Researcher: The target is a STAS domain-containing protein from Planctomycetota: MLAIAPGWELEVDRGPGWLLAKLKSGDVNASDTPPLADELWSMLERHFVYRVVLDLDEIELLHSYLLGQLVLLDKRVREHGGMMRLCGLSSFNQRVLRLHGLDVRFPTYGDLEEAVMGFSRKPR

The starting design is a 67-residue minibinder: SVAEIVRRLRREFQRASRAGDFDAMARALQQLYALGTELLRRGENADGAVQAYIELSHEYMEARRRQ

In silico complex, binder last:
């Protein structure tokens, strides 16, 4: 568990060839500018792992600052031949991605296991 | 109609913003979130509610940052 800003924590694990991260948001007074991209990038660089799964199931809104952080991190990992996958998004947040034109850019999965395996169950 | 509800909530947010009333701004945002979530649950077009929520959430965070 790594505190990255007031009201924000990263719960990080390693898998074979992956960094697995869950972004946790605390109470109502959480910072609106968590340095997510820089913190995750530091961990990726430290471990020489450029494939990351980010679990967002505790995030109520992917506001524009968080989206910008995701774009920045995605760019950095791709520049190193890696990739970023997202999981745990609510239907509301999936629509937020779509409305920003980011739904194709960020492959999304139902949970961490699906994201690591690279498949999604067919939508009903 | 959904469009009328969204316009009302935008106006409520704008009035609260001019008054510096962050609690009222947050209440308008919560109502937009609930509306969008319910529309998505019903399989109805939620884009207006979700877009309004995105835009006003950005304004709310900017206003809070200036405090």
């Amino acid at each position: 568990m790594l505190a990255i800003a007031p009201g924000w924590e990263l719960e990080v694990d390693r898998g074979p060839g992956w960094l697995l991260a869950k972004l946790k948001s605390g109470d109502v007074n959480a910072s609106d500018t968590p340095p997510l991209a820089d913190e995750l990038w530091s961990m990726l660089e430290r471990h020489f792992v450029y494939r990351v799964v980010l679990d967002l199931d505790e995030i109520e809104l992917l506001h524009s600052y968080l989206l910008g952080q995701l774009v920045l991190l995605d760019k950095r990992v791709r520049e190193h031949g890696g990739m970023m996958r997202l999981c745990g998004l609510s239907s509301f947040n999936q629509r937020v991605l779509r409305l920003h034109g980011l739904d194709v850019r960020f492959p999304t999965y139902g949970d961490l296991e699906e994201a690591v395996m690279g498949f999604s169950r067919k939508p009903r | 109609s959904v469009a009328e509800i969204v316009r009302r909530l935008r106006r409520e947010f704008q009035r609260a913003s001019r008054a510096g009333d962050f609690d009222a701004m947050a209440r308008a945002l919560q109502q937009l979130y609930a509306l969008g979530t319910e529309l998505l649950r019903r399989g109805e077009n939620a884009d207006g509610a979700v877009q309004a929520y995105i835009e006003l959430s950005h304004e709310y965070m900017e206003a809070r940052r200036r405090q």

Where do they meet?

Modeller: Binder helix 3, helped by helix 2, lies against a helical patch of the target bearing F92, R95, V96, L99 and H100, and reaches target loop residues E60, L61, H63 and D32. Every structure and outcome here is computed, with nothing measured in a lab.

Researcher: Binder I54 rests against target V96 and H100. Tell me whether I54H leaves binding better or worse.

Modeller: Far better, by prediction. Histidine keeps both contacts, adds target L61, H63 and S64, and hydrogen-bonds to the backbone of target L62, although binder Y33 loses touch with target E60. The polar ring probably suits a spot where exposed backbone borders nonpolar side chains. This variant becomes the parent sequence, on which further edits are made.

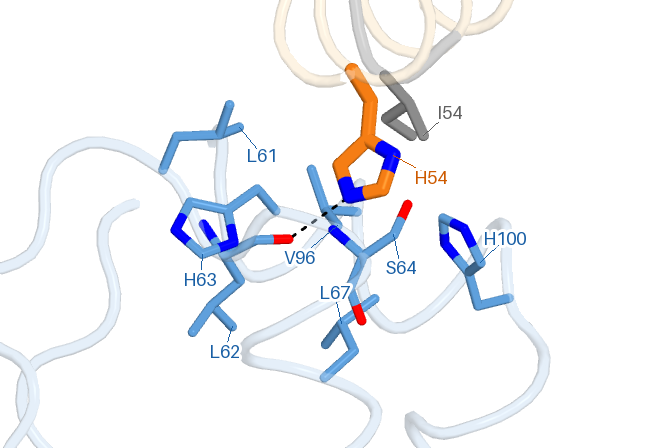
I54H among target L61, L62, H63, S64, L67, V96 and H100, with the old side chain gray, the new one orange and target residues blue. Dashes in these pictures mark polar contacts in a single prediction; the description keeps to bonds found in a majority of the models.

Researcher: Near the end of helix 3, binder M61 touches target H63, and binder R65 now touches target S31. Does binding get worse or better with M61Y+R65Y?

Modeller: Far worse, the prediction says. No reliable bound arrangement emerges, so there are no new contacts to read. Two bulky rings may crowd the target's loops, but neither edit can be blamed alone.

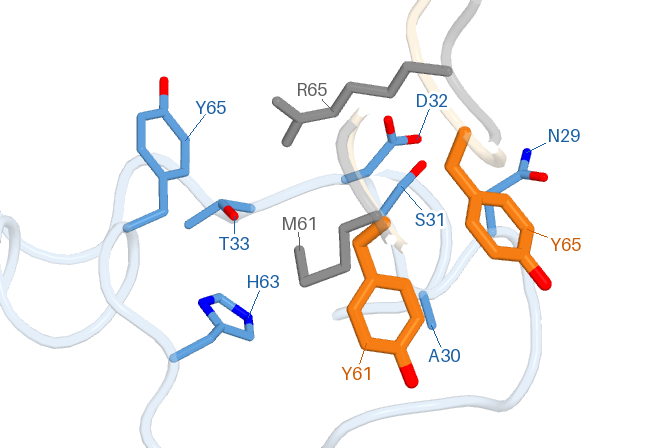
M61Y+R65Y laid onto the parent sequence's pose, near target S31, D32, H63 and Y65.

Researcher: Binder Y33, on helix 2, leans on target F92. Should I expect Y33F to boost binding?

Modeller: No, expect a steep decline, with the binder's placement uncertain. Only a hydroxyl is removed, and the contact with target F92 doesn't explain why that costs so much in this parent sequence.

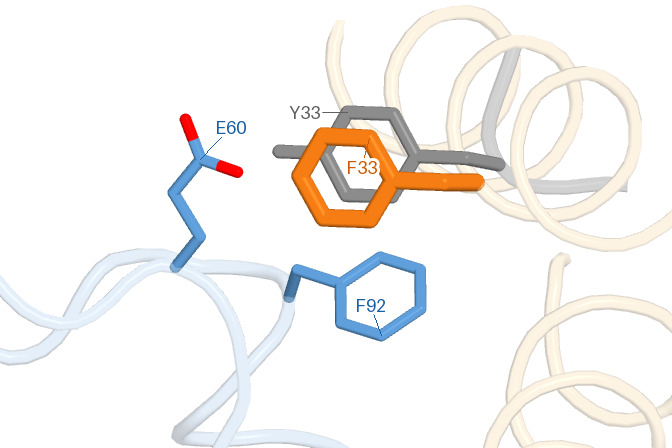
Y33F beside target E60 and F92.

Researcher: Binder D47, on helix 3, forms a salt bridge with target R95 and touches target L99. Does D47E make this a better binder?

Modeller: No, it is predicted to be a much worse one, without a dependable pose. The charge is unchanged, so the extra methylene may put the carboxylate in the wrong place for the salt bridge.

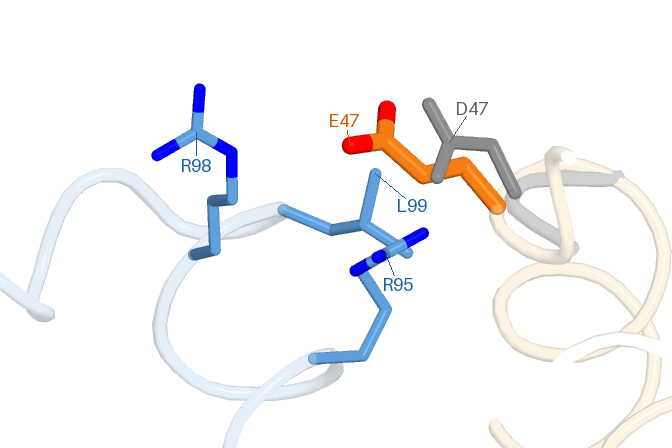
D47E overlaid on the parent sequence's pose, with target R95, R98 and L99.

Researcher: Binder V50, on helix 3, nestles among target F92, R95, V96 and L99, while binder M61 meets target H63. Does V50N+M61H leave affinity intact?

Modeller: No, predicted affinity drops sharply, and the complex is poorly defined. Burying a polar amide in a largely hydrophobic patch is a plausible cost, though the histidine may contribute.

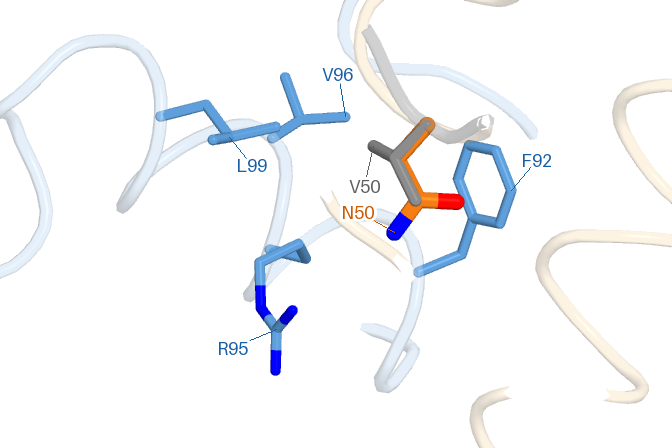
V50N placed on the parent sequence's pose, among target F92, R95, V96 and L99.

Researcher: Tell me whether M61L alone, changing that same neighbour of target H63, leaves binding better or worse.

Modeller: Far worse, as modelled, with no trustworthy pose. Every replacement of binder M61 so far is ringed or branched, so methionine's slim, flexible chain may matter, but only this variant isolates the position.

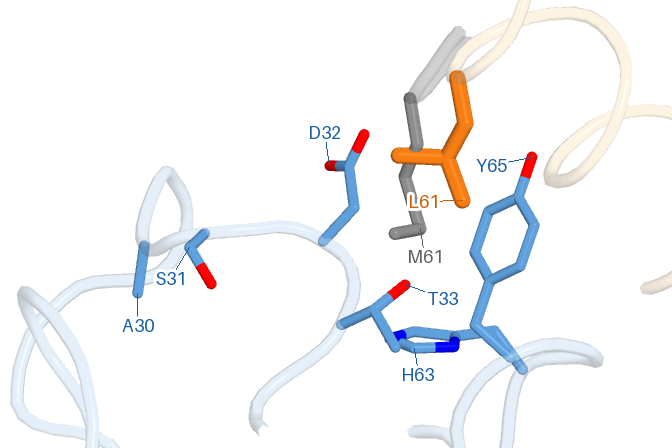
M61L near target D32, H63 and Y65.

Researcher: Binder Y53, on helix 3, lies against target L61 and F92. Does binding get worse or better with Y53Q?

Modeller: Much worse is the prediction, and the binder finds no clear seat. Glutamine probably cannot replace the broad aromatic face that covers those two hydrophobic side chains.

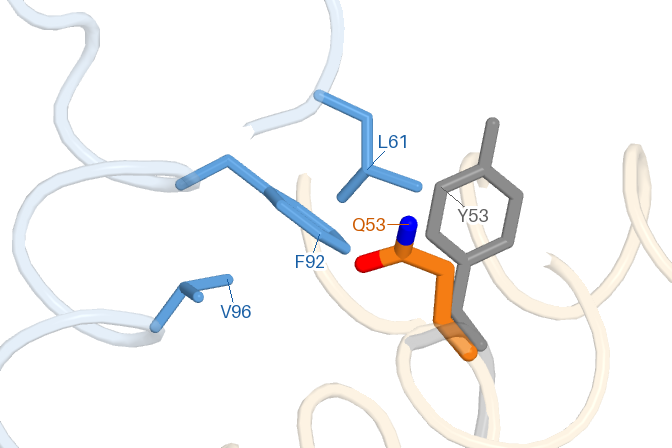
Y53Q laid onto the parent sequence's pose, beside target L61 and F92.

Researcher: Binder Y33 and V50 both touch target F92, and the valine also meets target R95, V96 and L99. Should I expect Y33F+V50W to boost binding?

Modeller: No, expect a large decline, with no credible docking. Tryptophan may be too big for the valine's space, but Y33F already does badly alone in this parent sequence, so the tryptophan's share is unclear.

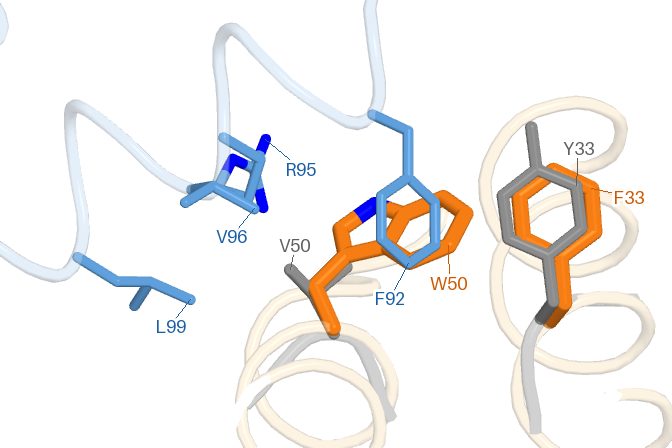
Y33F+V50W overlaid on the parent sequence's pose, with target F92, R95, V96 and L99.

Researcher: V50L+H54Y changes that same valine and the histidine bonded to the backbone of target L62. Does it make a better binder?

Modeller: No, a far worse one by prediction, with its contacts unresolved. Leucine may overfill the valine's space, and tyrosine is unlikely to reproduce histidine's hydrogen-bond geometry. Either could be responsible.

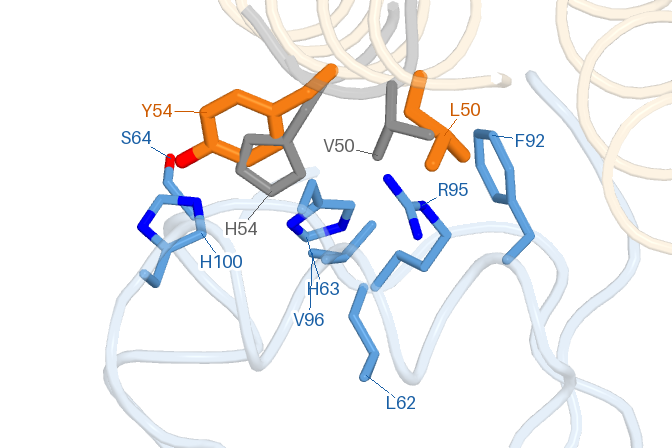
V50L+H54Y among target L62, H63, S64, F92, R95, V96 and H100.

Researcher: Binder A26, on helix 2, has no lasting target contact, and binder Q51, on helix 3, only grazes target L99. Does A26R+Q51L leave affinity unchanged?

Modeller: No, predicted affinity actually increases. The arginine makes no regular contact, and the leucine still just brushes target L99, so contacts don't explain the gain. Leucine might steady the helix or suit the nonpolar rim. Both edits join the parent sequence.

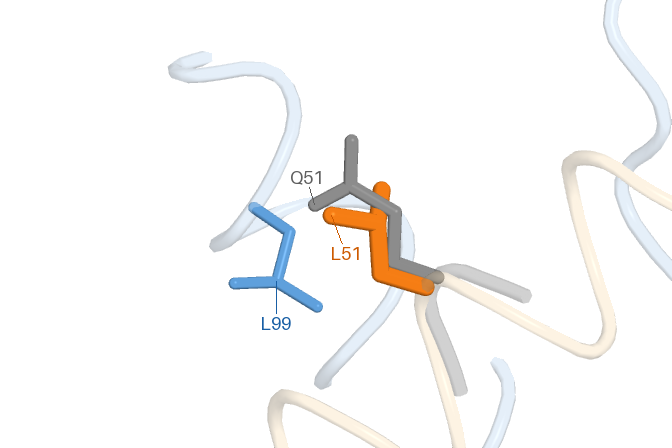
Q51L beside target L99.

Researcher: Binder Y33 touches target F92, and binder H54 spans from the target's L61 loop to its V96 and H100. Tell me whether Y33R+H54V leaves binding better or worse.

Modeller: Worse, as computed. The arginine keeps target F92, touches target E60 and bonds to its backbone, while binder L51 settles against target L99. But the valine reaches only target V96. Losing histidine's network probably outweighs those gains, though the edits aren't separated.

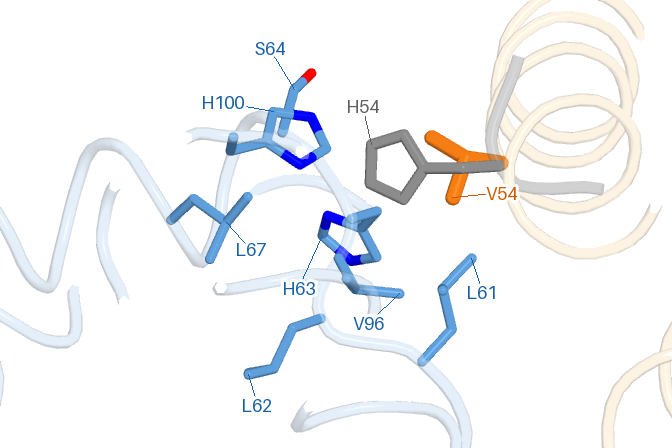
H54V among target L61, L62, H63, S64, V96 and H100.

Researcher: On helix 2, binder Y33 rests on target F92 and binder T37 skims it. Does binding get worse or better with Y33F+T37K?

Modeller: Better, the prediction says, and both edits are kept. Phenylalanine touches target E60 as well as F92, while lysine only skims target F92. Elsewhere, binder R65 gains a hydrogen bond to target Y65, and binder L40 loses a contact with target S91. Since Y33F alone fares badly earlier, its effect seems to depend on context, which now includes T37K and A26R+Q51L.

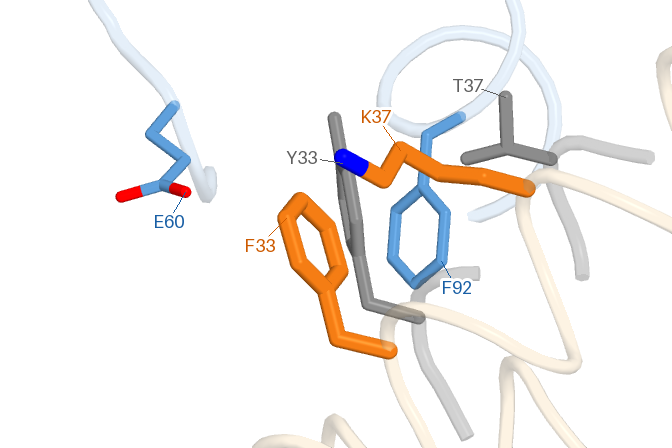
Y33F+T37K beside target E60 and F92.

Researcher: Binder Q30, on helix 2, has no consistent target contact. Should I expect Q30R to boost binding?

Modeller: No, expect essentially no change. Arginine finds no partner either, which probably explains it, although binder L51 makes firmer contact with target L99. The parent sequence keeps its glutamine.

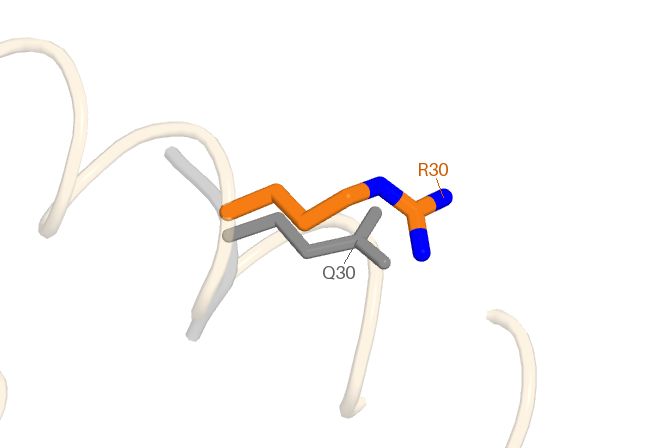
Q30R, with no target residue near enough to draw.

Researcher: On helix 3, binder H58 lies against target Y65, and binder E62 hydrogen-bonds to it. Does H58N+E62W make a better binder?

Modeller: No, a much worse one, as modelled. Asparagine bonds to target S64 and its backbone, and binder H54 picks up contact with target L61, but tryptophan finds no stable partner. Binder M61 and R65 also let go of target Y65. Losing the grip around that tyrosine apparently costs more than the new bonds repay.

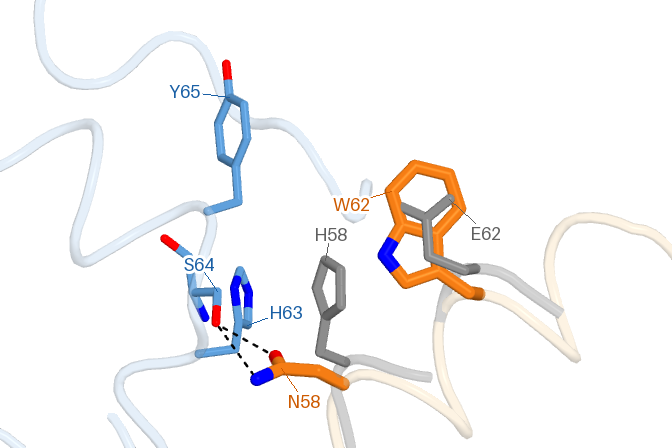
H58N+E62W near target H63, S64 and Y65.

Researcher: Binder R65 also hydrogen-bonds to target Y65. Does R65L leave affinity intact?

Modeller: No, computed affinity falls steeply. Leucine's side chain cannot make that bond and has no lasting contact, and binder H58 and E62 lose target Y65 too. Binder R64 gains a salt bridge to target D32, and binder L51 meets target L99, without making up the loss. The arginine seems to hold the cluster around the tyrosine together.

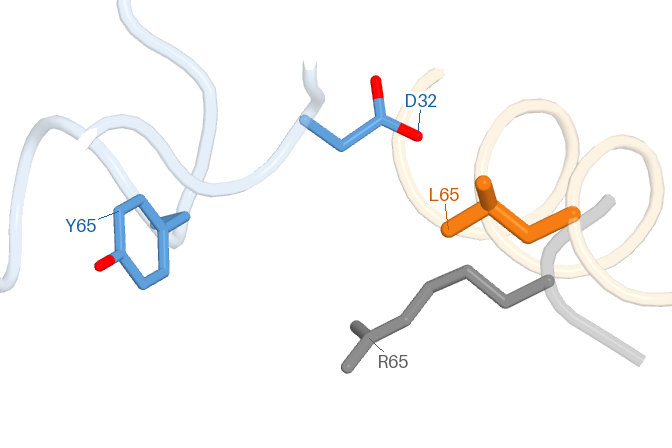
R65L beside target D32 and Y65.

Researcher: Binder A46, early in helix 3, just brushes target R95, while binder E62 bonds to target Y65. Tell me whether A46I+E62R leaves binding better or worse.

Modeller: Far worse, by prediction, with no reliable placement. Reversing the charge may upset the cluster around target Y65, or isoleucine may crowd target R95.

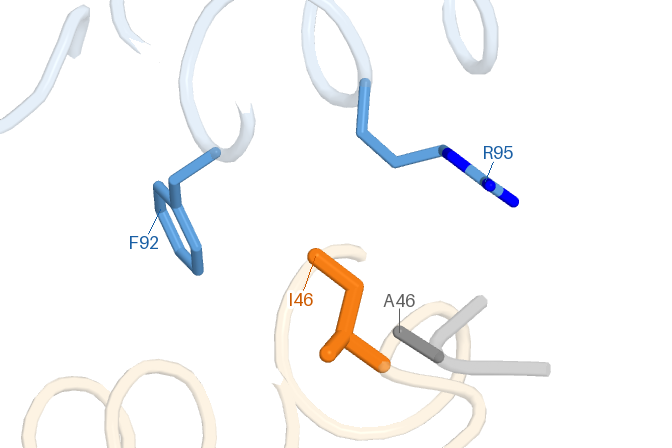
A46I near target F92 and R95.

Researcher: Binder Q14, on helix 1, has no regular target contact, and binder S57, on helix 3, scarcely reaches target L61. Does binding get worse or better with Q14E+S57V?

Modeller: Better, as predicted, so both edits are carried forward. Valine now sits against target L61, while glutamate remains out of contact. A nonpolar partner for that leucine is the likelier explanation, but no variant isolates it.

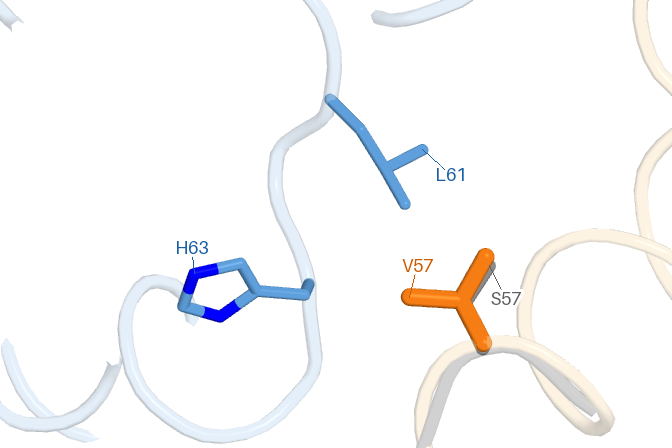
S57V beside target L61 and H63.

Researcher: Binder A46 grazes target R95, and binder Y53 covers target L61 and F92. Should I expect A46Y+Y53M to boost binding?

Modeller: No, expect a large decline, with the bound arrangement uncertain. As with Y53Q, losing the aromatic ring may be the cause, though added bulk at binder position 46 could also hurt.

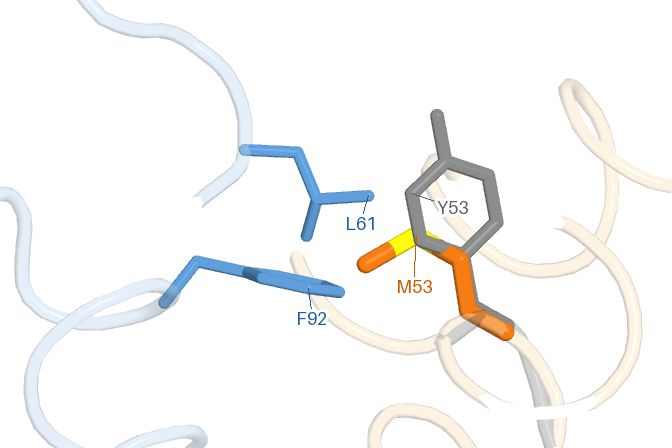
Y53M laid onto the parent sequence's pose, beside target L61 and F92.

Researcher: Which design comes out best overall?

Modeller: The one carrying Q14E+A26R+Y33F+T37K+Q51L+I54H+S57V, which has a confidently modelled interface and is predicted to bind far better than the start: SVAEIVRRLRREFERASRAGDFDAMRRALQQLFALGKELLRRGENADGAVLAYHELVHEYMEARRRQ

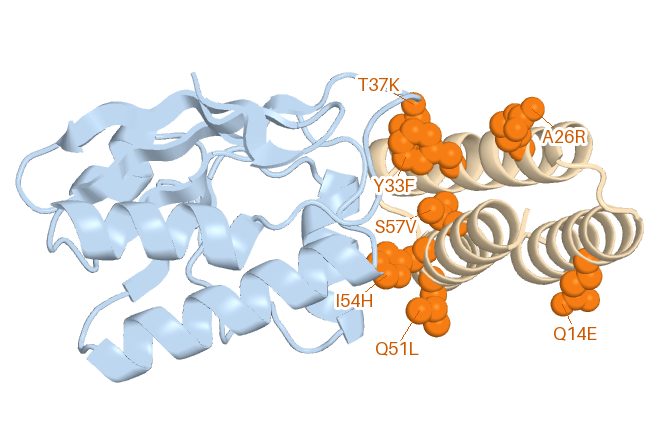
The final complex, with the target pale blue, the binder pale orange and side chains that differ from the start as orange spheres.

Researcher: What does this target want from a binder?

Modeller: The predictions favor a closely fitted hydrophobic centre with polar anchors along helix 3. The clearest gain is histidine at binder position 54, which reaches target V96 and H100 while bonding to the backbone of target L62. Around target F92 and L61, they favor a compact valine at binder position 50 and an aromatic ring at 53, supported by binder F33, L40 and V57. The phenylalanine and V57 each arrive with a second edit, so their individual worth is uncertain.

At one end, the short acid of binder D47 pairs with target R95. At the other, binder H58, M61, E62 and R65 surround target Y65, the first two through close packing and the last two with hydrogen bonds, and the arginine also forms a salt bridge with target D32.

The predictions disfavor variants that break up that cluster, replace binder H54 or Y53, enlarge binder A46, or put a larger or polar side chain at binder position 50, though much of that evidence comes from paired edits. Even the conservative D47E and M61L are predicted to be very costly, so side-chain length and shape appear to matter along with chemical class.